Student: What is the starting design, and how does it sit? The target is a general stress protein FMN-binding split barrel domain-containing protein from Exiguobacterium, possibly just one domain of it.

Target sequence: MTRTEHLEATRILQHLFNASSFVGIDFGSGPNHHLLYFKRDGNESWLSIEGPWYVHSSGPSFNEDEQLHHLVGLRRERVRSVRLTEDNPNLELTFESGSVLFVNGYHEQYESWQAGDARPLGGEHFLLVAMPQGDLAVFAEDDV

Starting nanobody: EVQLVESGGGLVQAGGSLRLSCVASGIALSPIYSAWYRQPPGNERDWVATIIRNKLFYADSVKGRFTVSRDNAKNTLYLQMNSLEPEDTATYYCWDRFNHIWGQGTLVTVSS

Co-folded model of the target and the binder:
């Protein structure tokens, strides 16, 4: 991922998620597949997670069942900040409580995560995809 | 009914070429998000290529040899495979991200 691509992706992610509230989740058919919904002032953004993830909080330990509990526990929390790492497109959403949703942006075989504004059947002005093998696809188009 | 049907597989010698097709019925292929995967014998499915809007993405193992494309008028996704190697032997699947469906696959066998 180039420096320019990283800067552009970071701006788009901040636009999608900063000050938005986590308002819903759909559980996918795969073991790690979750589709998260965020809202801010009538606008909607989404984050689809297919790769490894966890919620970091001040709790003493985490297992898979506790991780899902912690994720659901972020419901209605507002996102304070979003960070994208440079080496791999790891995604960190820091919530106002201080909890961090971390998504590993690297997967050998599959896309790790995707994010956008509107539902992912077209019409997105912004779309980001953590491609397999550590690449990042970024789309910020106003084309019709 | 919604289906993805792959075709174009077969036996080919190393260095040869094949073009795979994936025809969608019952839905339009995603205008912005379609992909090819392959499953080598005895292994898990591996990502091959993705077309998102106007951008093309390839696994390192196929870059420069494979080309993904889409014909929206024919509701068809293509994979042009050149300079085939025995390691390319696999069942090839197309994937529709939004409907979460796979095709049944088409077998490609590359002999040395």
């Amino acid at each position: 991922m180039t420096r320019t691509e990283h800067l552009e992706a970071t701006r788009i992610l901040q636009h999608l998620f900063n000050a938005s509230s986590f308002v819903g989740i759909d559980f996918g058919s795969g073991p790690n597949h979750h589709l998260l919904y965020f809202k801010r002032d009538g606008n909607e953004s989404w984050l689809s997670i297919e790769g490894p993830w966890y919620v970091h909080s001040s709790g003493p330990s985490f297992n898979e069942d506790e991780q899902l509990h912690h994720l659901v526990g972020l419901r209605r929390e507002r996102v304070r900040s979003v960070r994208l790492t440079e080496d791999n497109p790891n995604l960190e959403l820091t919530f106002e409580s201080g909890s961090v949703l971390f998504v590993n942006g690297y997967h050998e075989q599959y896309e790790s995560w995707q994010a956008g504004d509107a539902r992912p059947l077209g019409g997105e002005h912004f779309l980001l995809v953590a491609m397999p093998q550590g690449d990042l696809a970024v789309f910020a188009e106003d084309d019709v | 009914e919604v289906q993805l049907v792959e075709s174009g597989g077969g036996l080919v010698q190393a260095g040869g070429s094949l073009r795979l097709s994936c025809v969608a019925s019952g839905i339009a292929l995603s205008p912005i998000y379609s992909a090819w995967y392959r499953q080598p014998p005895g292994n898990e499915r591996d990502w091959v290529a993705t077309i998102i809007r106007n951008k093309l993405f390839y696994a390192d193992s196929v870059k420069g040899r494979f080309t993904v494309s889409r014909d929206n008028a024919k509701n068809t996704l293509y994979l042009q495979m050149n300079s085939l190697e025995p390691e390319d032997t696999a069942t090839y699947y197309c994937w529709d991200r939004f409907n979460h469906i796979w095709g049944q696959g088409t077998l490609v066998t590359v002999s040395s």

Tutor: The structures and every shift in binding described here are computed, with no measurement to confirm them. Numbering runs sequentially along each chain, without an antibody scheme.

The binder's CDR2 lies on the target's strands, with Thr50, Ile52 and Phe57 covering a patch formed by target Val129, Met131, Ala137 and Phe139. Binder Arg53 forms salt bridges with target Glu124 and Glu141, and CDR3's Arg97 does so with target Glu50 and Glu111. CDR1's Tyr33 hydrogen-bonds to that same Glu111, while framework Tyr37 and Trp47 rest against target Tyr110 and Met131 to Gln133, respectively.

Student: What does Y33W do?

Tutor: The modelled interaction gets stronger. Tryptophan keeps the tyrosine's hydrogen bond to target Glu111 and its packing against Glu111 and Val129, and also reaches Gln114. The larger ring probably covers more surface while still donating a hydrogen bond. Binder Trp47 gains contact with target Gln109, though Ile52 loses target Val129 and Arg97 loses its bridge to Glu111. This variant becomes the incumbent, the design to beat.

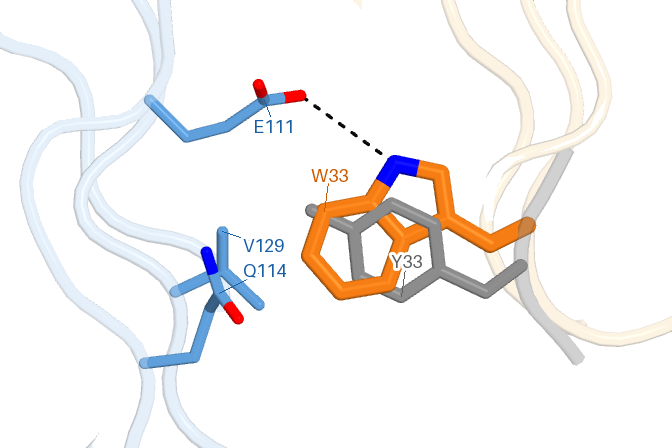
Y33W beside target Glu111, Gln114 and Val129, with the old side chain gray, the new one orange and target residues blue. Only one of the repeated predictions is pictured each time, with dashes for its possible hydrogen bonds; the text follows the consensus of the predictions, so the two can differ.

Student: And A28T?

Tutor: Predicted binding is essentially unchanged. Neither alanine nor threonine at this CDR1 position makes steady contact with the target, so the incumbent stays.

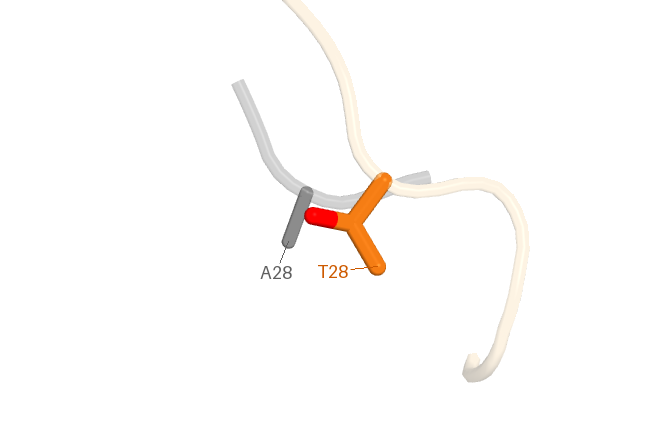
A28T, with no target residue near enough to draw.

Student: What about R53V+F98W?

Tutor: The pair is predicted to weaken binding greatly. Binder Arg53 bridges to target Glu124 and lies against Leu127 and Phe139, whereas the short, uncharged valine only grazes Asp143. In CDR3, Phe98 brushes target Leu121, and tryptophan finds no lasting contact. Losing the arginine is a plausible cause, but the substitutions are not separated, and both are dropped.

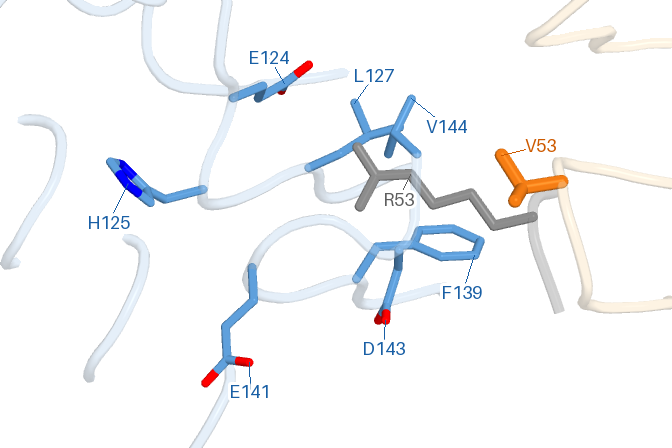
R53V among target residues including Glu124, Leu127, Phe139 and Asp143.

Student: How does P31D fare?

Tutor: It makes no real difference to the modelled interaction. Proline and aspartate alike lack steady target contact at this CDR1 site, and the incumbent stands.

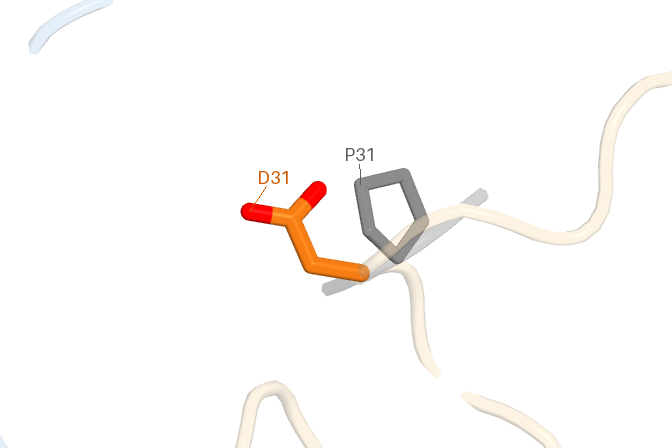
P31D, with no target residue within drawing range.

Student: And F57V+R97H?

Tutor: The modelled interaction gets much weaker, and no reliable pose emerges. In the incumbent, Phe57 covers target Met131 and Ala137, while Arg97 pairs with target Glu50 and hydrogen-bonds to Gln114. Valine offers less nonpolar surface, and histidine is shorter than arginine and mostly uncharged, so either could be responsible.

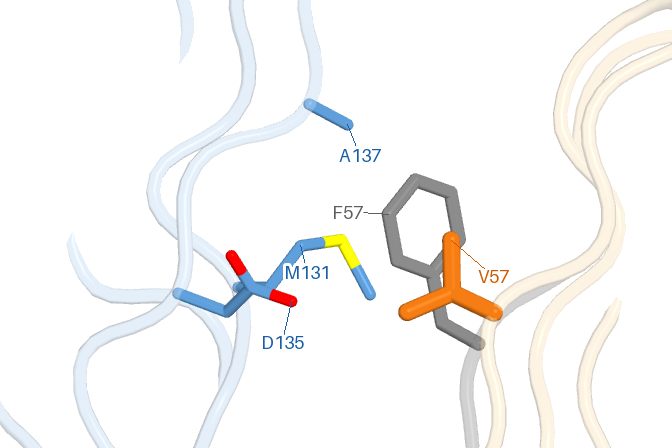
F57V with target Met131, Asp135 and Ala137.

Student: What happens with I52Y+A59S?

Tutor: Predicted binding falls sharply, with no dependable placement of the binder. The incumbent's Ile52 nestles against target Met131 and Phe139, while Ala59, also in CDR2, just skims target Gln133. A tyrosine ring may be too bulky for the isoleucine's space, though this pair alone cannot show that.

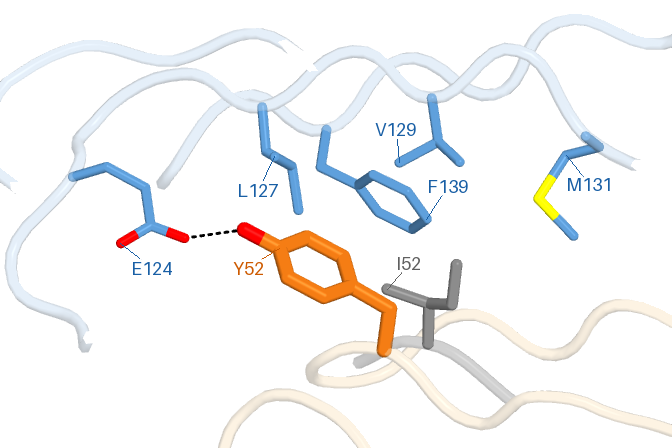
I52Y near target Val129, Met131 and Phe139.

Student: And S34A+N54D?

Tutor: Together they are predicted to strengthen binding. Binder position 34, in CDR1, has no steady target contact either way, and position 54, in CDR2, only brushes target Phe139 before and after. Nearby, Trp33 gains target Leu127, and Ile52 trades target Met131 for Val129. The substituted residues' own contacts don't explain the gain, and neither can take the credit alone. Both join Trp33 in the new incumbent.

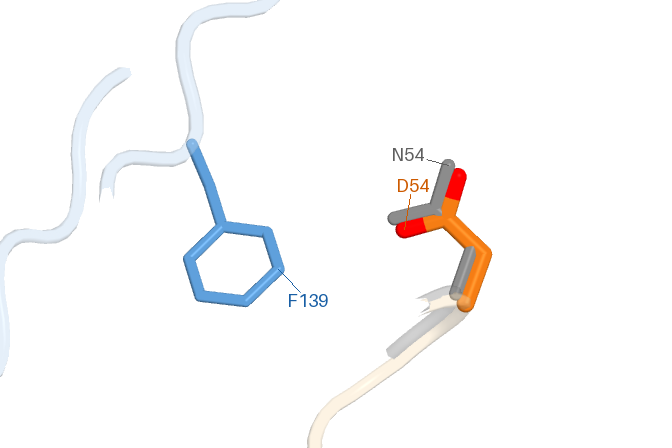
N54D next to target Phe139.

Student: What does F57N+R97L do?

Tutor: The modelled interaction becomes far weaker, and the pose is uncertain. Asparagine puts a small polar group where Phe57 covers target Met131 and Ala137. Leucine cannot reproduce Arg97's salt bridges to target Glu50 and Glu111 or its hydrogen bond to Gln114. Both losses may matter.

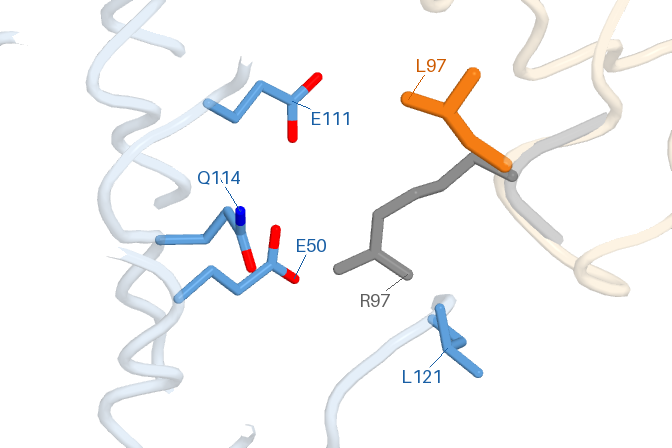
R97L with target Glu50, Glu111, Gln114 and Leu121, the variant overlaid on the earlier design's pose.

Student: And I52T?

Tutor: It is predicted to weaken binding severely. Isoleucine sits against target Val129 and Phe139, but threonine merely grazes Ala137. The binder shifts, and its Trp33 leaves target Glu111 and Gln114 for Ala137 and Phe139. With only one substitution involved, this suggests that a well-fitted hydrocarbon side chain here holds the wider interface in register. The incumbent keeps Ile52.

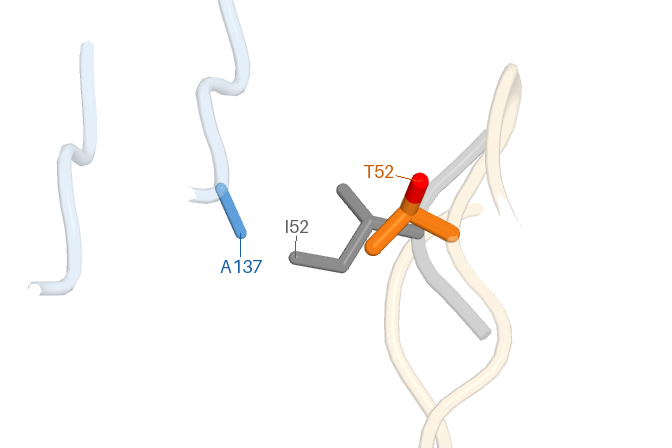
I52T near target Ala137, with the old binder overlaid on the new pose.

Student: What about I52G+R53L?

Tutor: Binding is predicted to be much weaker, and no trustworthy pose is found. Glycine removes the side chain that meets target Val129 and Phe139. Leucine remains nonpolar, like the arginine's stem, but cannot pair with target Glu124. The shares of the loss are unknown.

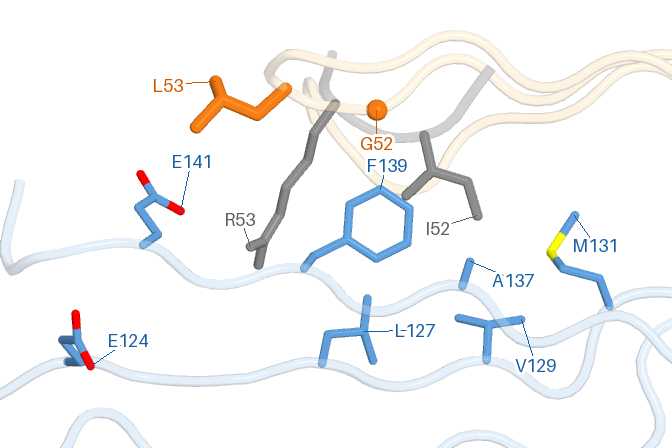
I52G+R53L among target residues including Glu124, Leu127, Val129 and Phe139.

Student: And R53I+F57H?

Tutor: The modelled interaction weakens drastically, leaving the binder's position unresolved. Isoleucine lacks the charge for target Glu124, and histidine brings a smaller, more polar ring to target Met131 and Ala137. Either mismatch could contribute.

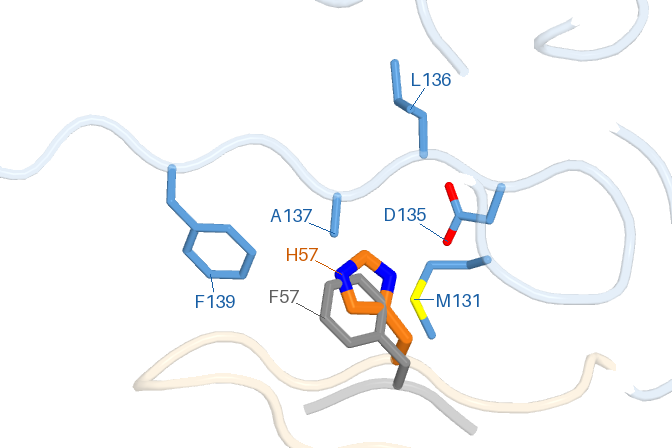
F57H with target residues including Met131, Ala137 and Phe139.

Student: How does T50D+F57W turn out?

Tutor: Predicted binding drops steeply, without a convincing pose. The incumbent's Thr50 and Phe57 both lean on target Met131. Aspartate may place a charge against that nonpolar side chain, and tryptophan may crowd it, but the two effects can't be told apart.

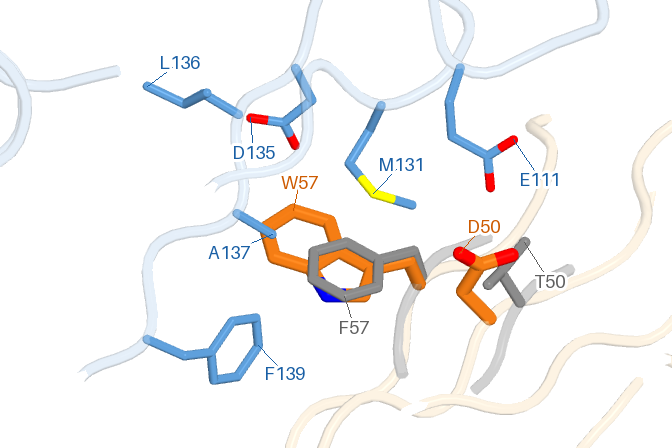
T50D+F57W around target Met131, Asp135, Ala137 and Phe139.

Student: And R53K+F57Y?

Tutor: The modelled interaction gets weaker, though less dramatically. Lysine keeps the salt bridge to target Glu124 and the contact with Phe139 but loses Leu127. Tyrosine still covers target Met131 and Ala137. Similar chemistry seems to preserve these contacts, yet the lysine's slimmer tip or the tyrosine's hydroxyl may fit less well. The incumbent remains.

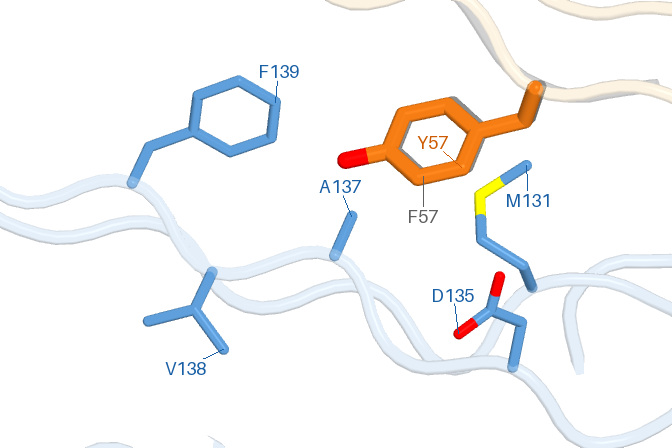
F57Y with target residues including Met131, Asp135 and Ala137.

Student: What does P31D+H100D do?

Tutor: This pair is predicted to strengthen binding. Neither binder position 31 nor position 100, in CDR3, touches the target steadily before or after, so contacts offer no explanation. P31D alone was neutral on an earlier incumbent, which hints at H100D or the combination, but H100D is not tried alone. Both are carried forward.

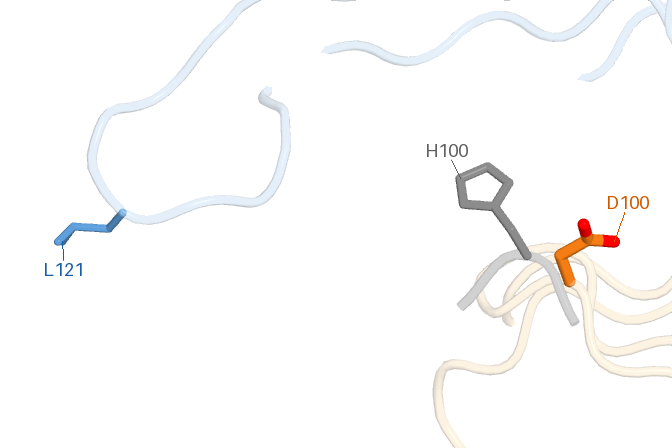
H100D with target Leu121.

Student: And A59S?

Tutor: Predicted binding holds about level. Serine hydrogen-bonds to target Gln133, which alanine only skims, but that bond may simply replace one with water. The incumbent keeps alanine. This tolerance also points to the tyrosine as the likelier problem in I52Y+A59S.

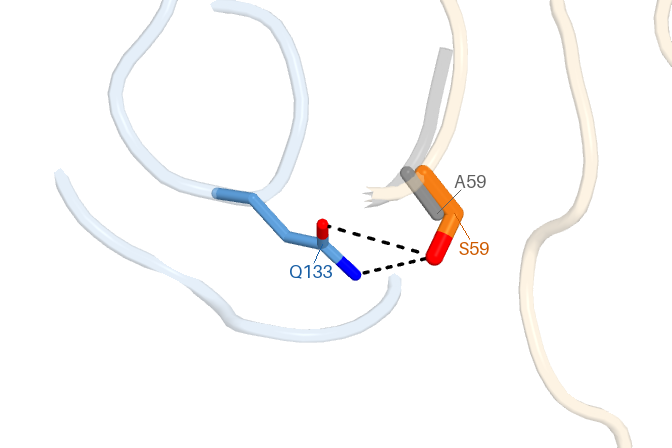
A59S beside target Gln133.

Student: What about I52A+R97N?

Tutor: The modelled interaction gets far weaker, and the binder has no reliable placement. Alanine probably leaves a gap at target Val129 and Phe139, and neutral asparagine cannot form Arg97's salt bridges with target Glu50 and Glu111. Neither substitution is kept.

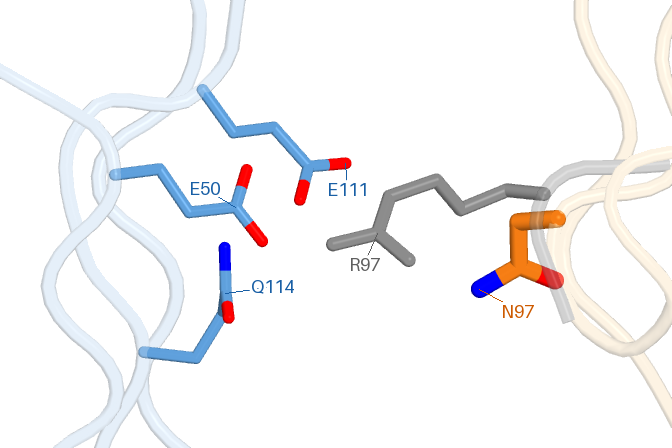
R97N with target Glu50, Glu111 and Gln114, the variant overlaid on the earlier design's pose.

Student: Which design is best overall?

Tutor: The one carrying P31D+Y33W+S34A+N54D+H100D. It is predicted to bind far more strongly than the starting design, and its interface is modelled with confidence.

Final sequence: EVQLVESGGGLVQAGGSLRLSCVASGIALSDIWAAWYRQPPGNERDWVATIIRDKLFYADSVKGRFTVSRDNAKNTLYLQMNSLEPEDTATYYCWDRFNDIWGQGTLVTVSS

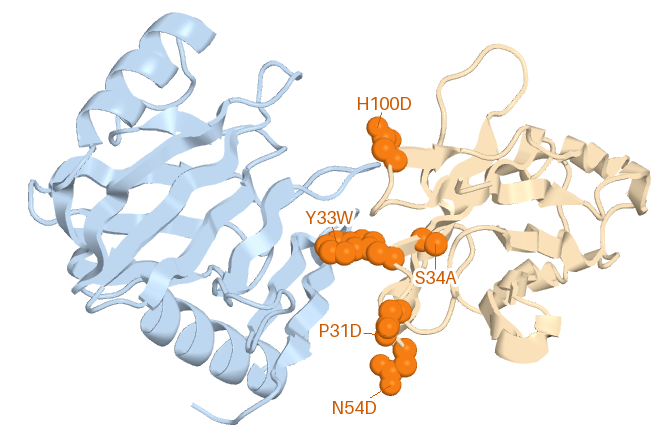
The whole final complex, with the target pale blue, the binder pale orange and side chains that differ from the start as orange spheres.

Student: So what does this target want from a binder?

Tutor: The predictions favor a closely fitted nonpolar core flanked by positive charges. On the target's strands, binder Ile52 meets Val129 and Phe139, Thr50 meets Met131, and Phe57 covers Met131 and Ala137. Binder Trp33 supplies a broad ring and a hydrogen bond to target Glu111. The long side chains of Arg53 and Arg97 reach acidic target loops, the first at Glu124 and the second at Glu50 and Glu111. Binder Lys55 bonds to the backbone of target Val138, while framework Tyr37, Asp46, Trp47 and Asp60 engage the edge around target Gln109 and Gln133, though none of these five is varied.

The predictions also favor keeping Asp31, Ala34, Asp54 and Asp100 together, for reasons the contacts don't reveal. They argue against making position 52 smaller, polar or bulky, adding charge at 50, replacing the phenyl ring at 57, or giving up either arginine. The evidence is most direct for position 52, since the other warnings rest on paired substitutions.